A helical minibinder against a Streptomyces VapC family toxin

A tryptophan on one of the target's helices marks this binding site, with hydrophobic side chains, a histidine and several charged residues around it. The target is a Streptomyces VapC family toxin from a type II toxin-antitoxin system, and the binder is an 84-residue minibinder. Nothing here is measured: all structures and effects on binding come from structure prediction.

Target sequence: MARPDHPRSVYLDACCYIDWAEGKHSCAEVVTWLRAAHSGKVKIIASTAMFAEARATGNGRPDPAAEKRIRDLLQEPYVALVDVTRRVGLLSRELGVERPRVKGMDALHLATAIEADAEVFLSRDLKAFSTGELYRGVWIEDPYEFGGEGLFQIPGA

Starting binder: GEERRAAYRREFEPRLAELREALERAQASAGDEDASRLLRIDFLLLQLERDLALDRLPPEDEAAYDEFRREIERLEAELRPFIQ

Folding the sequences together gives this model.
Amino acid sequence: MARPDHPRSVYLDACCYIDWAEGKHSCAEVVTWLRAAHSGKVKIIASTAMFAEARATGNGRPDPAAEKRIRDLLQEPYVALVDVTRRVGLLSRELGVERPRVKGMDALHLATAIEADAEVFLSRDLKAFSTGELYRGVWIEDPYEFGGEGLFQIPGA
Amino acid sequence: GEERRAAYRREFEPRLAELREALERAQASAGDEDASRLLRIDFLLLQLERDLALDRLPPEDEAAYDEFRREIERLEAELRPFIQ
């Protein structure tokens, strides 16, 4: 299976929100997904645990602007928030049995993505997987540009 | 109430319009390495424009209007290096 160019849903790991809010690392790629979601082209799936985890405290101190940006983004109508249920908890445990390096919040986010039928899971930090790996129906990869077009080709769309 | 909301709209609408114009100029002259920062500013500006157009700020919450103003100011500062 090849990388999805125009998936209908995506799960963004915590690092994606932080990168975007701070303007670092994968920010450019993440912004293409945020604009696509704003335009109705893709649904962003996120665990409600993301409110607790996606914190812009890179130097050990909160960045108030970045913190507000993440909090506000997670409440946008194109972000489908998914509660941490017993099913998600049990699945996250099963993932760790199958892949021992998948633990903690990584397992929770991935279990949420699987339960919500996310097509794509984007993360810079999910070391348990090769970038561009299909796992339980979810394409797992480092952040890439939505649609495969260059950044300069999407400012109006 | 209503009068205070109207006053904030009179302040914010022109500032957002100026930001949009400045951003369009910056995007027209930007090189590849600046594109991601400008695209991020564009997205943040879209959020402010929508929030104001849809009256999403609580009418009696002065702190919310102050934070909206601070976000405008942050975007103005972030965009400034690209306008010259």
């Amino acid at each position: 299976m090849a990388r999805p160019d125009h998936p209908r849903s995506v799960y963004l790991d915590a690092c994606c929100y932080i990168d975007w809010a701070e303007g670092k690392h994968s920010c450019a790629e993440v912004v293409t997904w945020l604009r696509a979601a704003h335009s109705g082209k893709v649904k962003i799936i996120a665990s409600t645990a993301m409110f607790a985890e996606a914190r812009a405290t890179g130097n050990g101190r909160p960045d108030p602007a970045a913190e507000k940006r993440i909090r506000d983004l997670l409440q946008e109508p194109y972000v489908a928030l998914v509660d941490v249920t017993r099913r998600v908890g049990l699945l996250s445990r099963e993932l760790g049995v199958e892949r021992p390096r998948v633990k903690g919040m990584d397992a929770l986010h991935l279990a949420t993505a699987i339960e919500a039928d996310a097509e794509v899971f984007l993360s810079r930090d999910l070391k348990a997987f090769s970038t561009g790996e299909l796992y339980r129906g979810v394409w797992i990869e480092d952040p890439y540009e939505f649609g495969g077009e260059g950044l300069f080709q999407i400012p109006g769309a | 109430g209503e009068e205070r909301r109207a006053a904030y709209r009179r302040e914010f609408e022109p500032r957002l319009a100026e930001l949009r114009e400045a951003l369009e100029r910056a995007q027209a002259s930007a090189g590849d390495e600046d594109a991601s920062r400008l695209l991020r500013i564009d997205f943040l500006l879209l959020q402010l424009e929508r929030d104001l157009a849809l009256d999403r700020l609580p009418p009696e919450d002065e702190a919310a209007y102050d934070e909206f103003r601070r976000e405008i100011e942050r975007l103005e500062a972030e965009l400034r290096p690209f306008i010259q």

At the start, the binder's helix 2 lies across the target's Trp20, Val31, Leu34, Arg35 and His38, while helix 3 meets the target's Ala65, Lys68 and Arg69. Each trial is compared with the template, the best design up to that point. All substitutions are in the binder.

Trial 1. D32P and R40W, both in helix 2, are together predicted to strengthen binding. The binder's Arg40 hydrogen-bonds to the backbone of the target's Trp20 and Ala21 and rests against Gly23 and Cys27, but its charge lies near the target's Arg69. Trp40 keeps the bond to Trp20 and packs against Gly23 and Arg69, plausibly turning repulsion into a useful contact. Position 32 only grazes the target's Phe152 as either residue. The binder's Arg37 gains a hydrogen bond to the Gly23 backbone, and its Ser36 eases off the target's Ala28. Neither substitution is tested alone, and both enter the template.

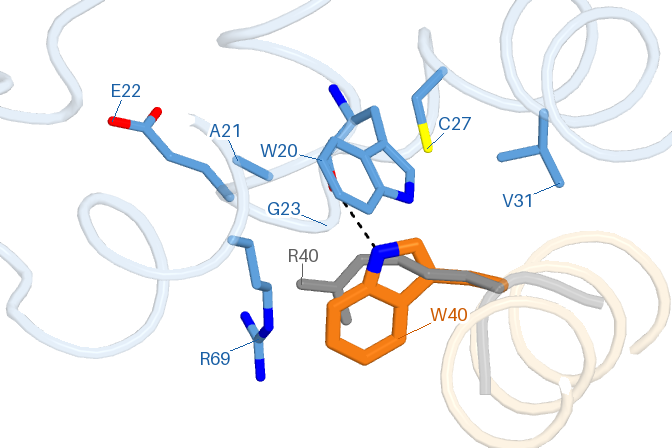
R40W near the target's Trp20, Gly23 and Arg69, with the old side chain in gray, the new one in orange and target residues in blue. In every panel, a dashed line is a polar contact in that particular model; the discussion ignores those that don't recur across predictions.

Trial 2. L44S leaves computed binding about the same. Leu44, in helix 2, packs against the target's Trp20 and Arg69, whereas the small, polar serine makes no lasting contact. The binder's Phe43 meanwhile picks up the target's Val31 and lets go of His38. The leucine's packing appears dispensable here, though with nothing gained the template keeps it.

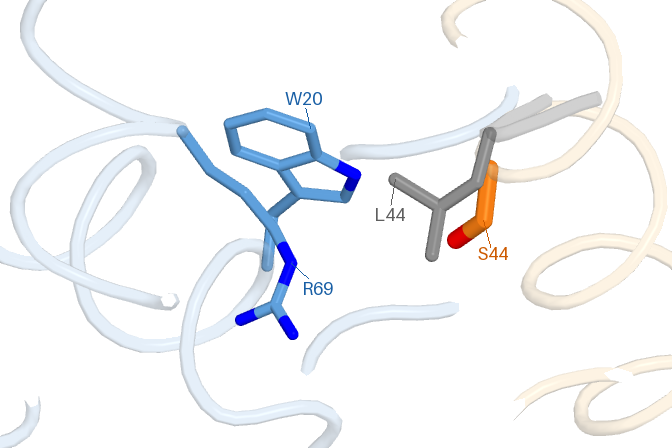
L44S beside the target's Trp20 and Arg69.

Trial 3. With D42L, predicted affinity decreases sharply. Asp42, in helix 2, forms a salt bridge with the target's Arg35, and with leucine there the binder has no reliable placement. Leucine branches much as aspartate does but carries no charge, so the lost charge pairing is the likely cause. Asp42 stays.

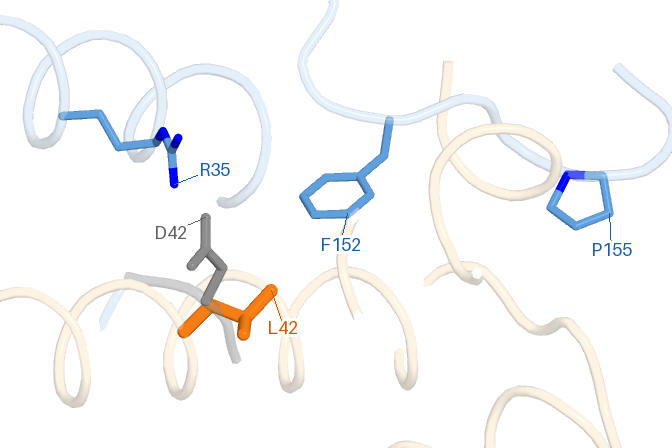
D42L with the target's Arg35, Phe152 and Pro155.

Trial 4. R50M with E71D sends computed binding far down. In the template, Arg50 of helix 2 lies against the target's His38, and Glu71 of helix 3 pairs with the target's Arg69. Methionine lacks arginine's charge and hydrogen-bond donors; aspartate keeps glutamate's charge but has a shorter reach. Either could matter, and the variant's position is too uncertain to say which. Neither is kept.

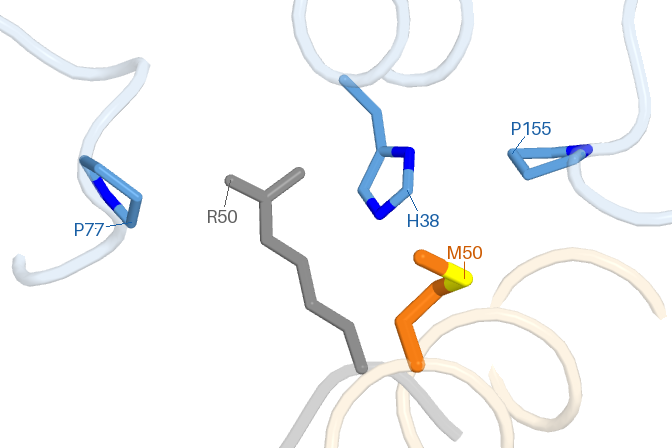
R50M near the target's His38, Pro77 and Pro155.

Trial 5. E67R and E71T are predicted to weaken binding greatly, and no dependable complex emerges. Both glutamates sit in helix 3, Glu67 against the target's Lys68 and Glu71 in a salt bridge with its Arg69. The pair removes acidic groups and adds a basic one opposite a positively charged stretch, which probably makes the two surfaces a poor match. The template keeps its glutamates.

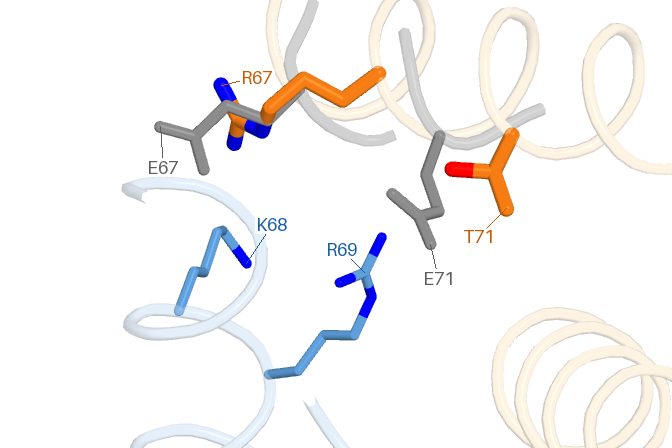
E67R and E71T opposite the target's Lys68 and Arg69.

Trial 6. Predicted affinity decreases steeply with Q47Y and R56Y. The template's Gln47, in helix 2, only brushes the target's Trp20, His38, Leu73, Glu76 and Tyr78, while Arg56, in a binder loop, forms a salt bridge with Glu76. Tyrosine at 56 cannot supply that charge, and a rigid ring at 47 may fit badly. With no trustworthy model of the variant, these remain guesses, and both substitutions are dropped.

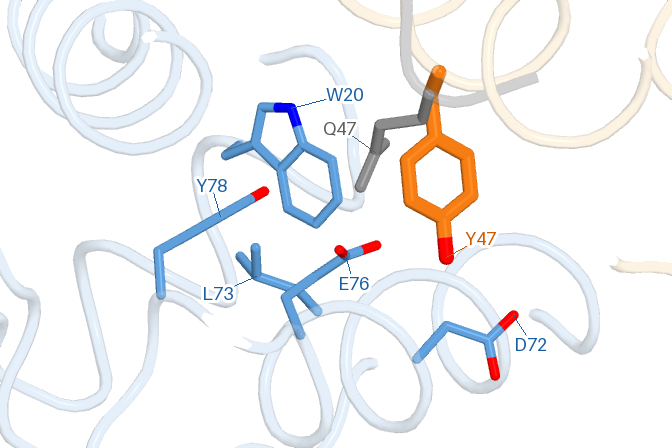
Q47Y among the target's Trp20, Leu73, Glu76 and Tyr78.

Trial 7. Computed binding goes down with W40R and R74S, and the binder's placement becomes uncertain. The first undoes the tryptophan that lies against the target's Gly23 and Arg69. The second, in helix 3, removes a positive charge near Arg69, which might be expected to help. The result fits a preference for tryptophan at 40, although the serine could also contribute. The template is unchanged.

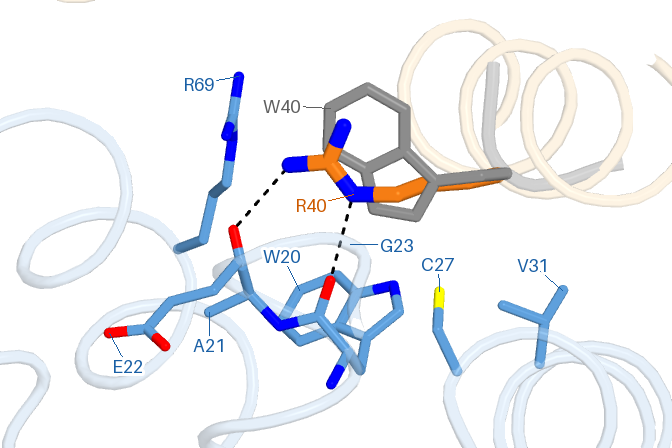
W40R with the target's Trp20, Gly23, Cys27 and Arg69.

Trial 8. L44V plus L46I is predicted to weaken binding severely. In helix 2 of the template, Leu44 touches the target's Trp20 and Arg69, and Leu46 touches its His38; the variant gives no convincing complex. Lost packing at 44 is an unlikely explanation, since serine is tolerated there. Valine and isoleucine both branch close to the backbone, which suits a helix less well and may disturb this one. Both leucines remain.

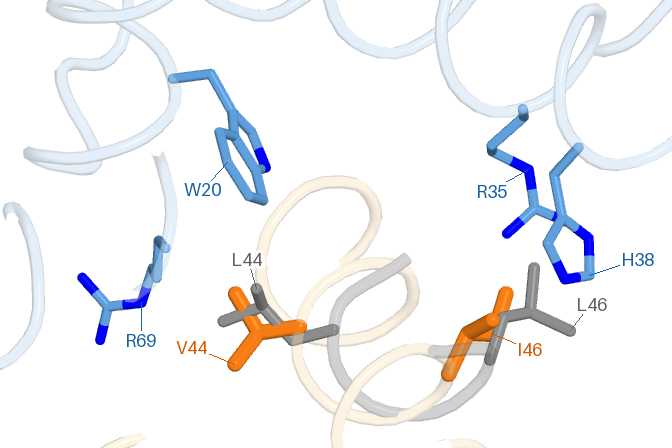
L44V and L46I facing the target's Trp20, Arg35, His38 and Arg69.

Trial 9. F43Y and E67L bring a large decrease in predicted affinity, leaving no reliable binding position. Phe43, in helix 2, nestles among the target's Trp20, Leu34, Arg35, His38 and Leu73, where an added hydroxyl may lack room or a hydrogen-bond partner. Leucine at 67 takes away the negative charge beside the target's Lys68. The two effects cannot be separated, and neither substitution is retained.

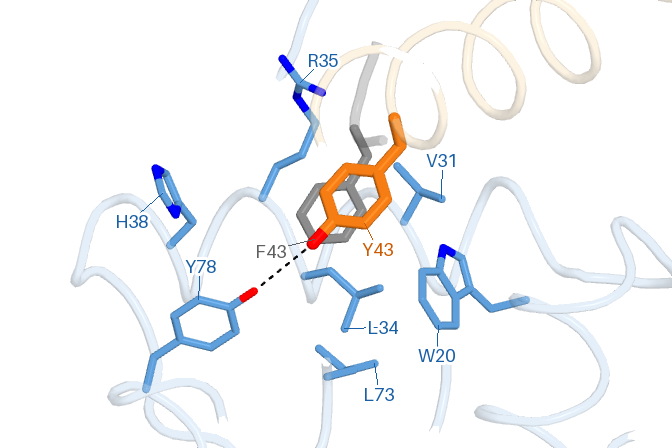
F43Y surrounded by the target's Trp20, Val31, Leu34, Arg35, His38, Leu73 and Tyr78.

Trial 10. With L44F and L46Y, computed binding goes down heavily. Aromatic rings replace the leucines that meet the target's Trp20 and Arg69 (position 44) and His38 (position 46). The extra bulk may stop helix 2 from seating, but the variant is not placed well enough to show a clash. The template again keeps its leucines.

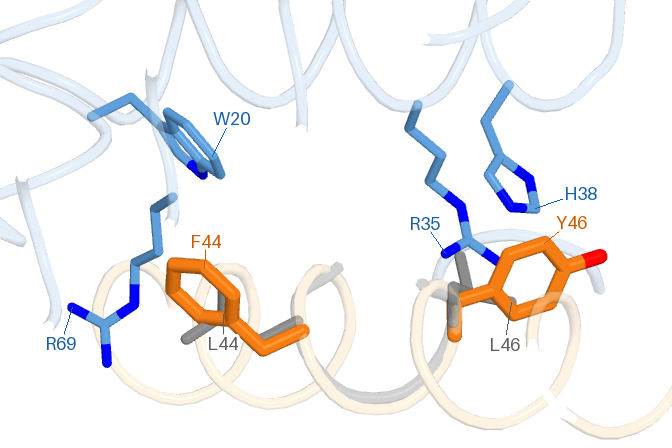
L44F and L46Y, laid onto the earlier design's pose, with the target's Trp20, Arg35, His38 and Arg69.

Trial 11. Q47R is predicted to strengthen binding greatly. Where glutamine makes only glancing contacts, arginine packs against the target's Trp20 and Leu73. Its long, flexible chain probably covers these hydrophobic residues while bringing a positive charge toward the target's Glu76. Elsewhere in the binder, Phe43 gains contact with the target's Val31, Arg50 hydrogen-bonds to His38, Arg74 meets Ala65, and Leu46 leaves His38. As the only substitution, Q47R earns the credit and joins the template.

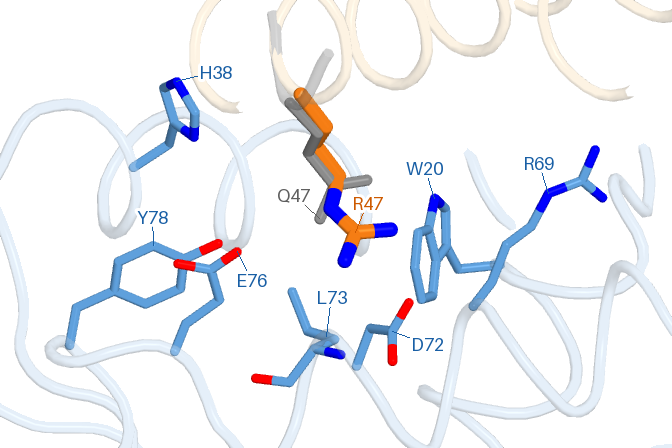
Q47R with the target's Trp20, Leu73, Asp72 and Glu76.

Trial 12. Q27I and A35R make little difference to predicted affinity. In helix 1, Ile27 reaches the target's Phe152, which glutamine does not steadily touch. In helix 2, arginine at binder position 35 exchanges alanine's contact with Phe152 for a salt bridge to the target's Glu145. The changes may cancel, or this edge of the site may matter little. Neither is carried forward.

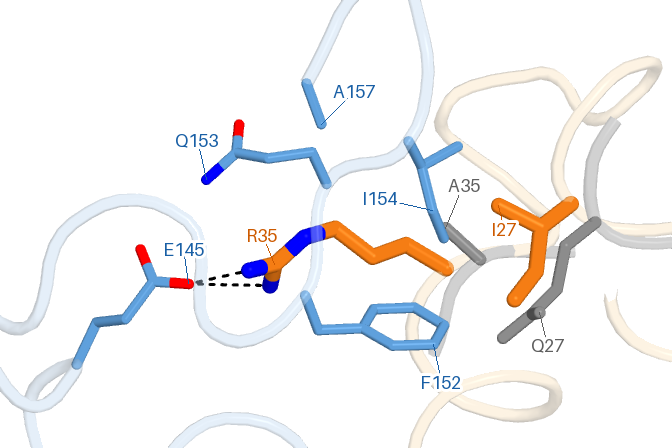
Q27I and A35R near the target's Glu145, Phe152 and Ile154.

Trial 13. Computed binding goes down with S36T and L39M, both in helix 2. Thr36 packs against the target's His25 and Ala28, which serine only skims. Met39 keeps leucine's contact with the target's Val31 but loses the one with Arg35, and the binder's Leu46 returns to the target's His38. Leucine's branched shape may fit better between Val31 and Arg35, though the threonine is not ruled out as the cause. The template stays as it is.

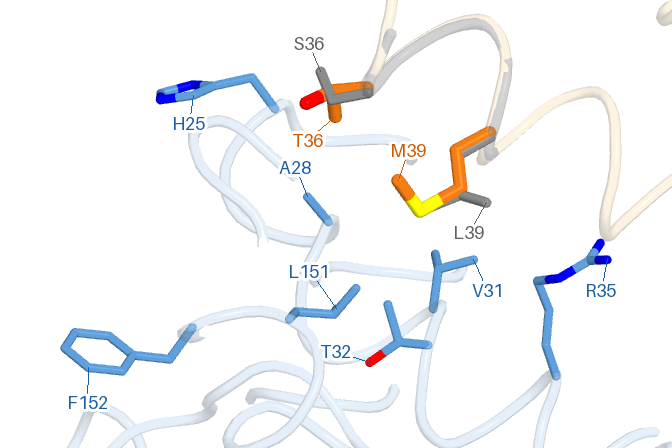
S36T and L39M with the target's His25, Ala28, Val31 and Arg35.

Trial 14. Predicted affinity increases with A63R and R74I in helix 3. Position 63 has no stable target contact before or after. Arg74 packs against the target's Ala65, whereas Ile74 only grazes Ala65 and Arg69. The new contacts come from binder neighbors: Glu67 forms a salt bridge with the target's Arg71, Arg70 packs against Pro64, and Glu71 against Arg69. Removing a positive charge near Arg69 may let the helix settle, but that removal brings no gain in trial 7, and Arg63 could act indirectly. Both enter the template.

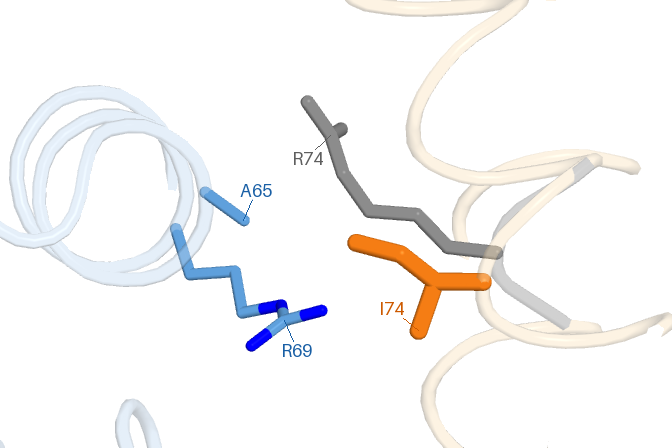
R74I beside the target's Ala65 and Arg69.

Trial 15. E67I is predicted to weaken binding sharply. Isoleucine still touches the target's Lys68 but cannot form glutamate's salt bridge with Arg71. Other contacts go too: the binder's Leu39 leaves the target's Arg35, Trp40 leaves Arg69, and Arg70 leaves Pro64. Together with trials 5 and 9, this suggests that position 67 needs a negative charge facing this basic patch. Glu67 stays.

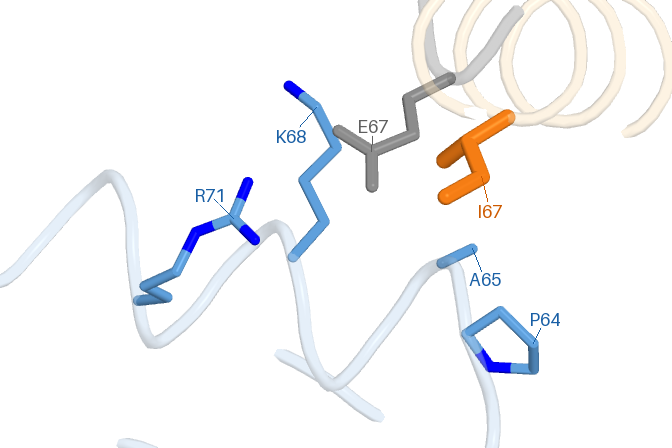
E67I with the target's Pro64, Ala65, Lys68 and Arg71.

Trial 16. L44V with R47F takes computed binding far down, with no dependable placement. The template's Leu44 contacts the target's Trp20 and Arg69, while its Arg47 packs against Trp20 and Leu73 and by now also forms a salt bridge with Glu76. Phenylalanine offers hydrophobic surface but neither the charge nor the flexibility. That is a plausible cause, although L44V also appears in trial 8 and may share the responsibility. Both are discarded.

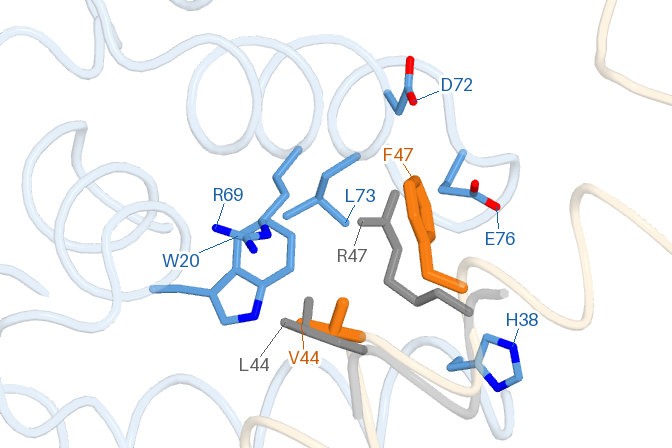
L44V and R47F with the target's Trp20, Arg69, Leu73 and Glu76.

The best design is the template from trial 14, carrying D32P, R40W, Q47R, A63R and R74I. Its interface is modelled with confidence, and its predicted affinity is far above that of the starting binder.

Final binder: GEERRAAYRREFEPRLAELREALERAQASAGPEDASRLLWIDFLLLRLERDLALDRLPPEDERAYDEFRREIEILEAELRPFIQ

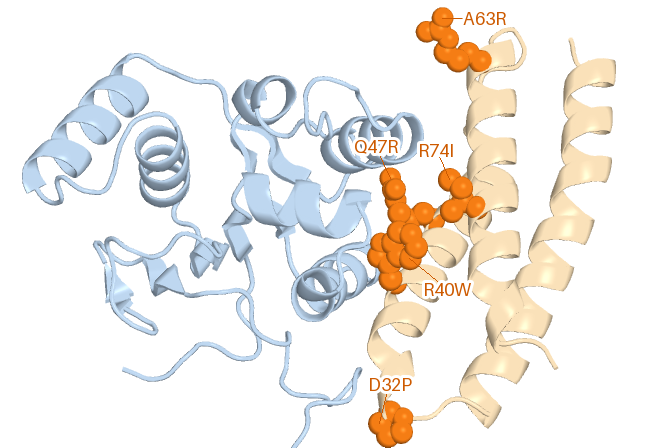
The whole final complex, with the target in pale blue, the binder in pale orange and side chains that differ from the start as orange spheres.

Against this target, the predictions favor a helix that covers Trp20 and its hydrophobic neighbors, flanked by matching charges. The clearest single-substitution evidence supports binder Arg47 across the target's Trp20 and Leu73 near Glu76, Asp42 opposite Arg35, and Glu67 opposite Lys68 and Arg71. Paired substitutions give less direct support to binder Trp40 against the target's Gly23 and Arg69, Phe43 in the hydrophobic center, Leu39 on Val31, Arg50 at His38, Arg56 at Glu76, and Glu71 at Arg69. Binder position 44 tolerates serine, and new contacts from positions 27 and 35 bring no net gain.

The predictions disfavor replacing the binder's interface acids with hydrophobic residues. With less certainty, they also disfavor positive charge near the target's Arg69, aromatic rings at binder position 47, and aromatic or beta-branched pairs at 44 and 46.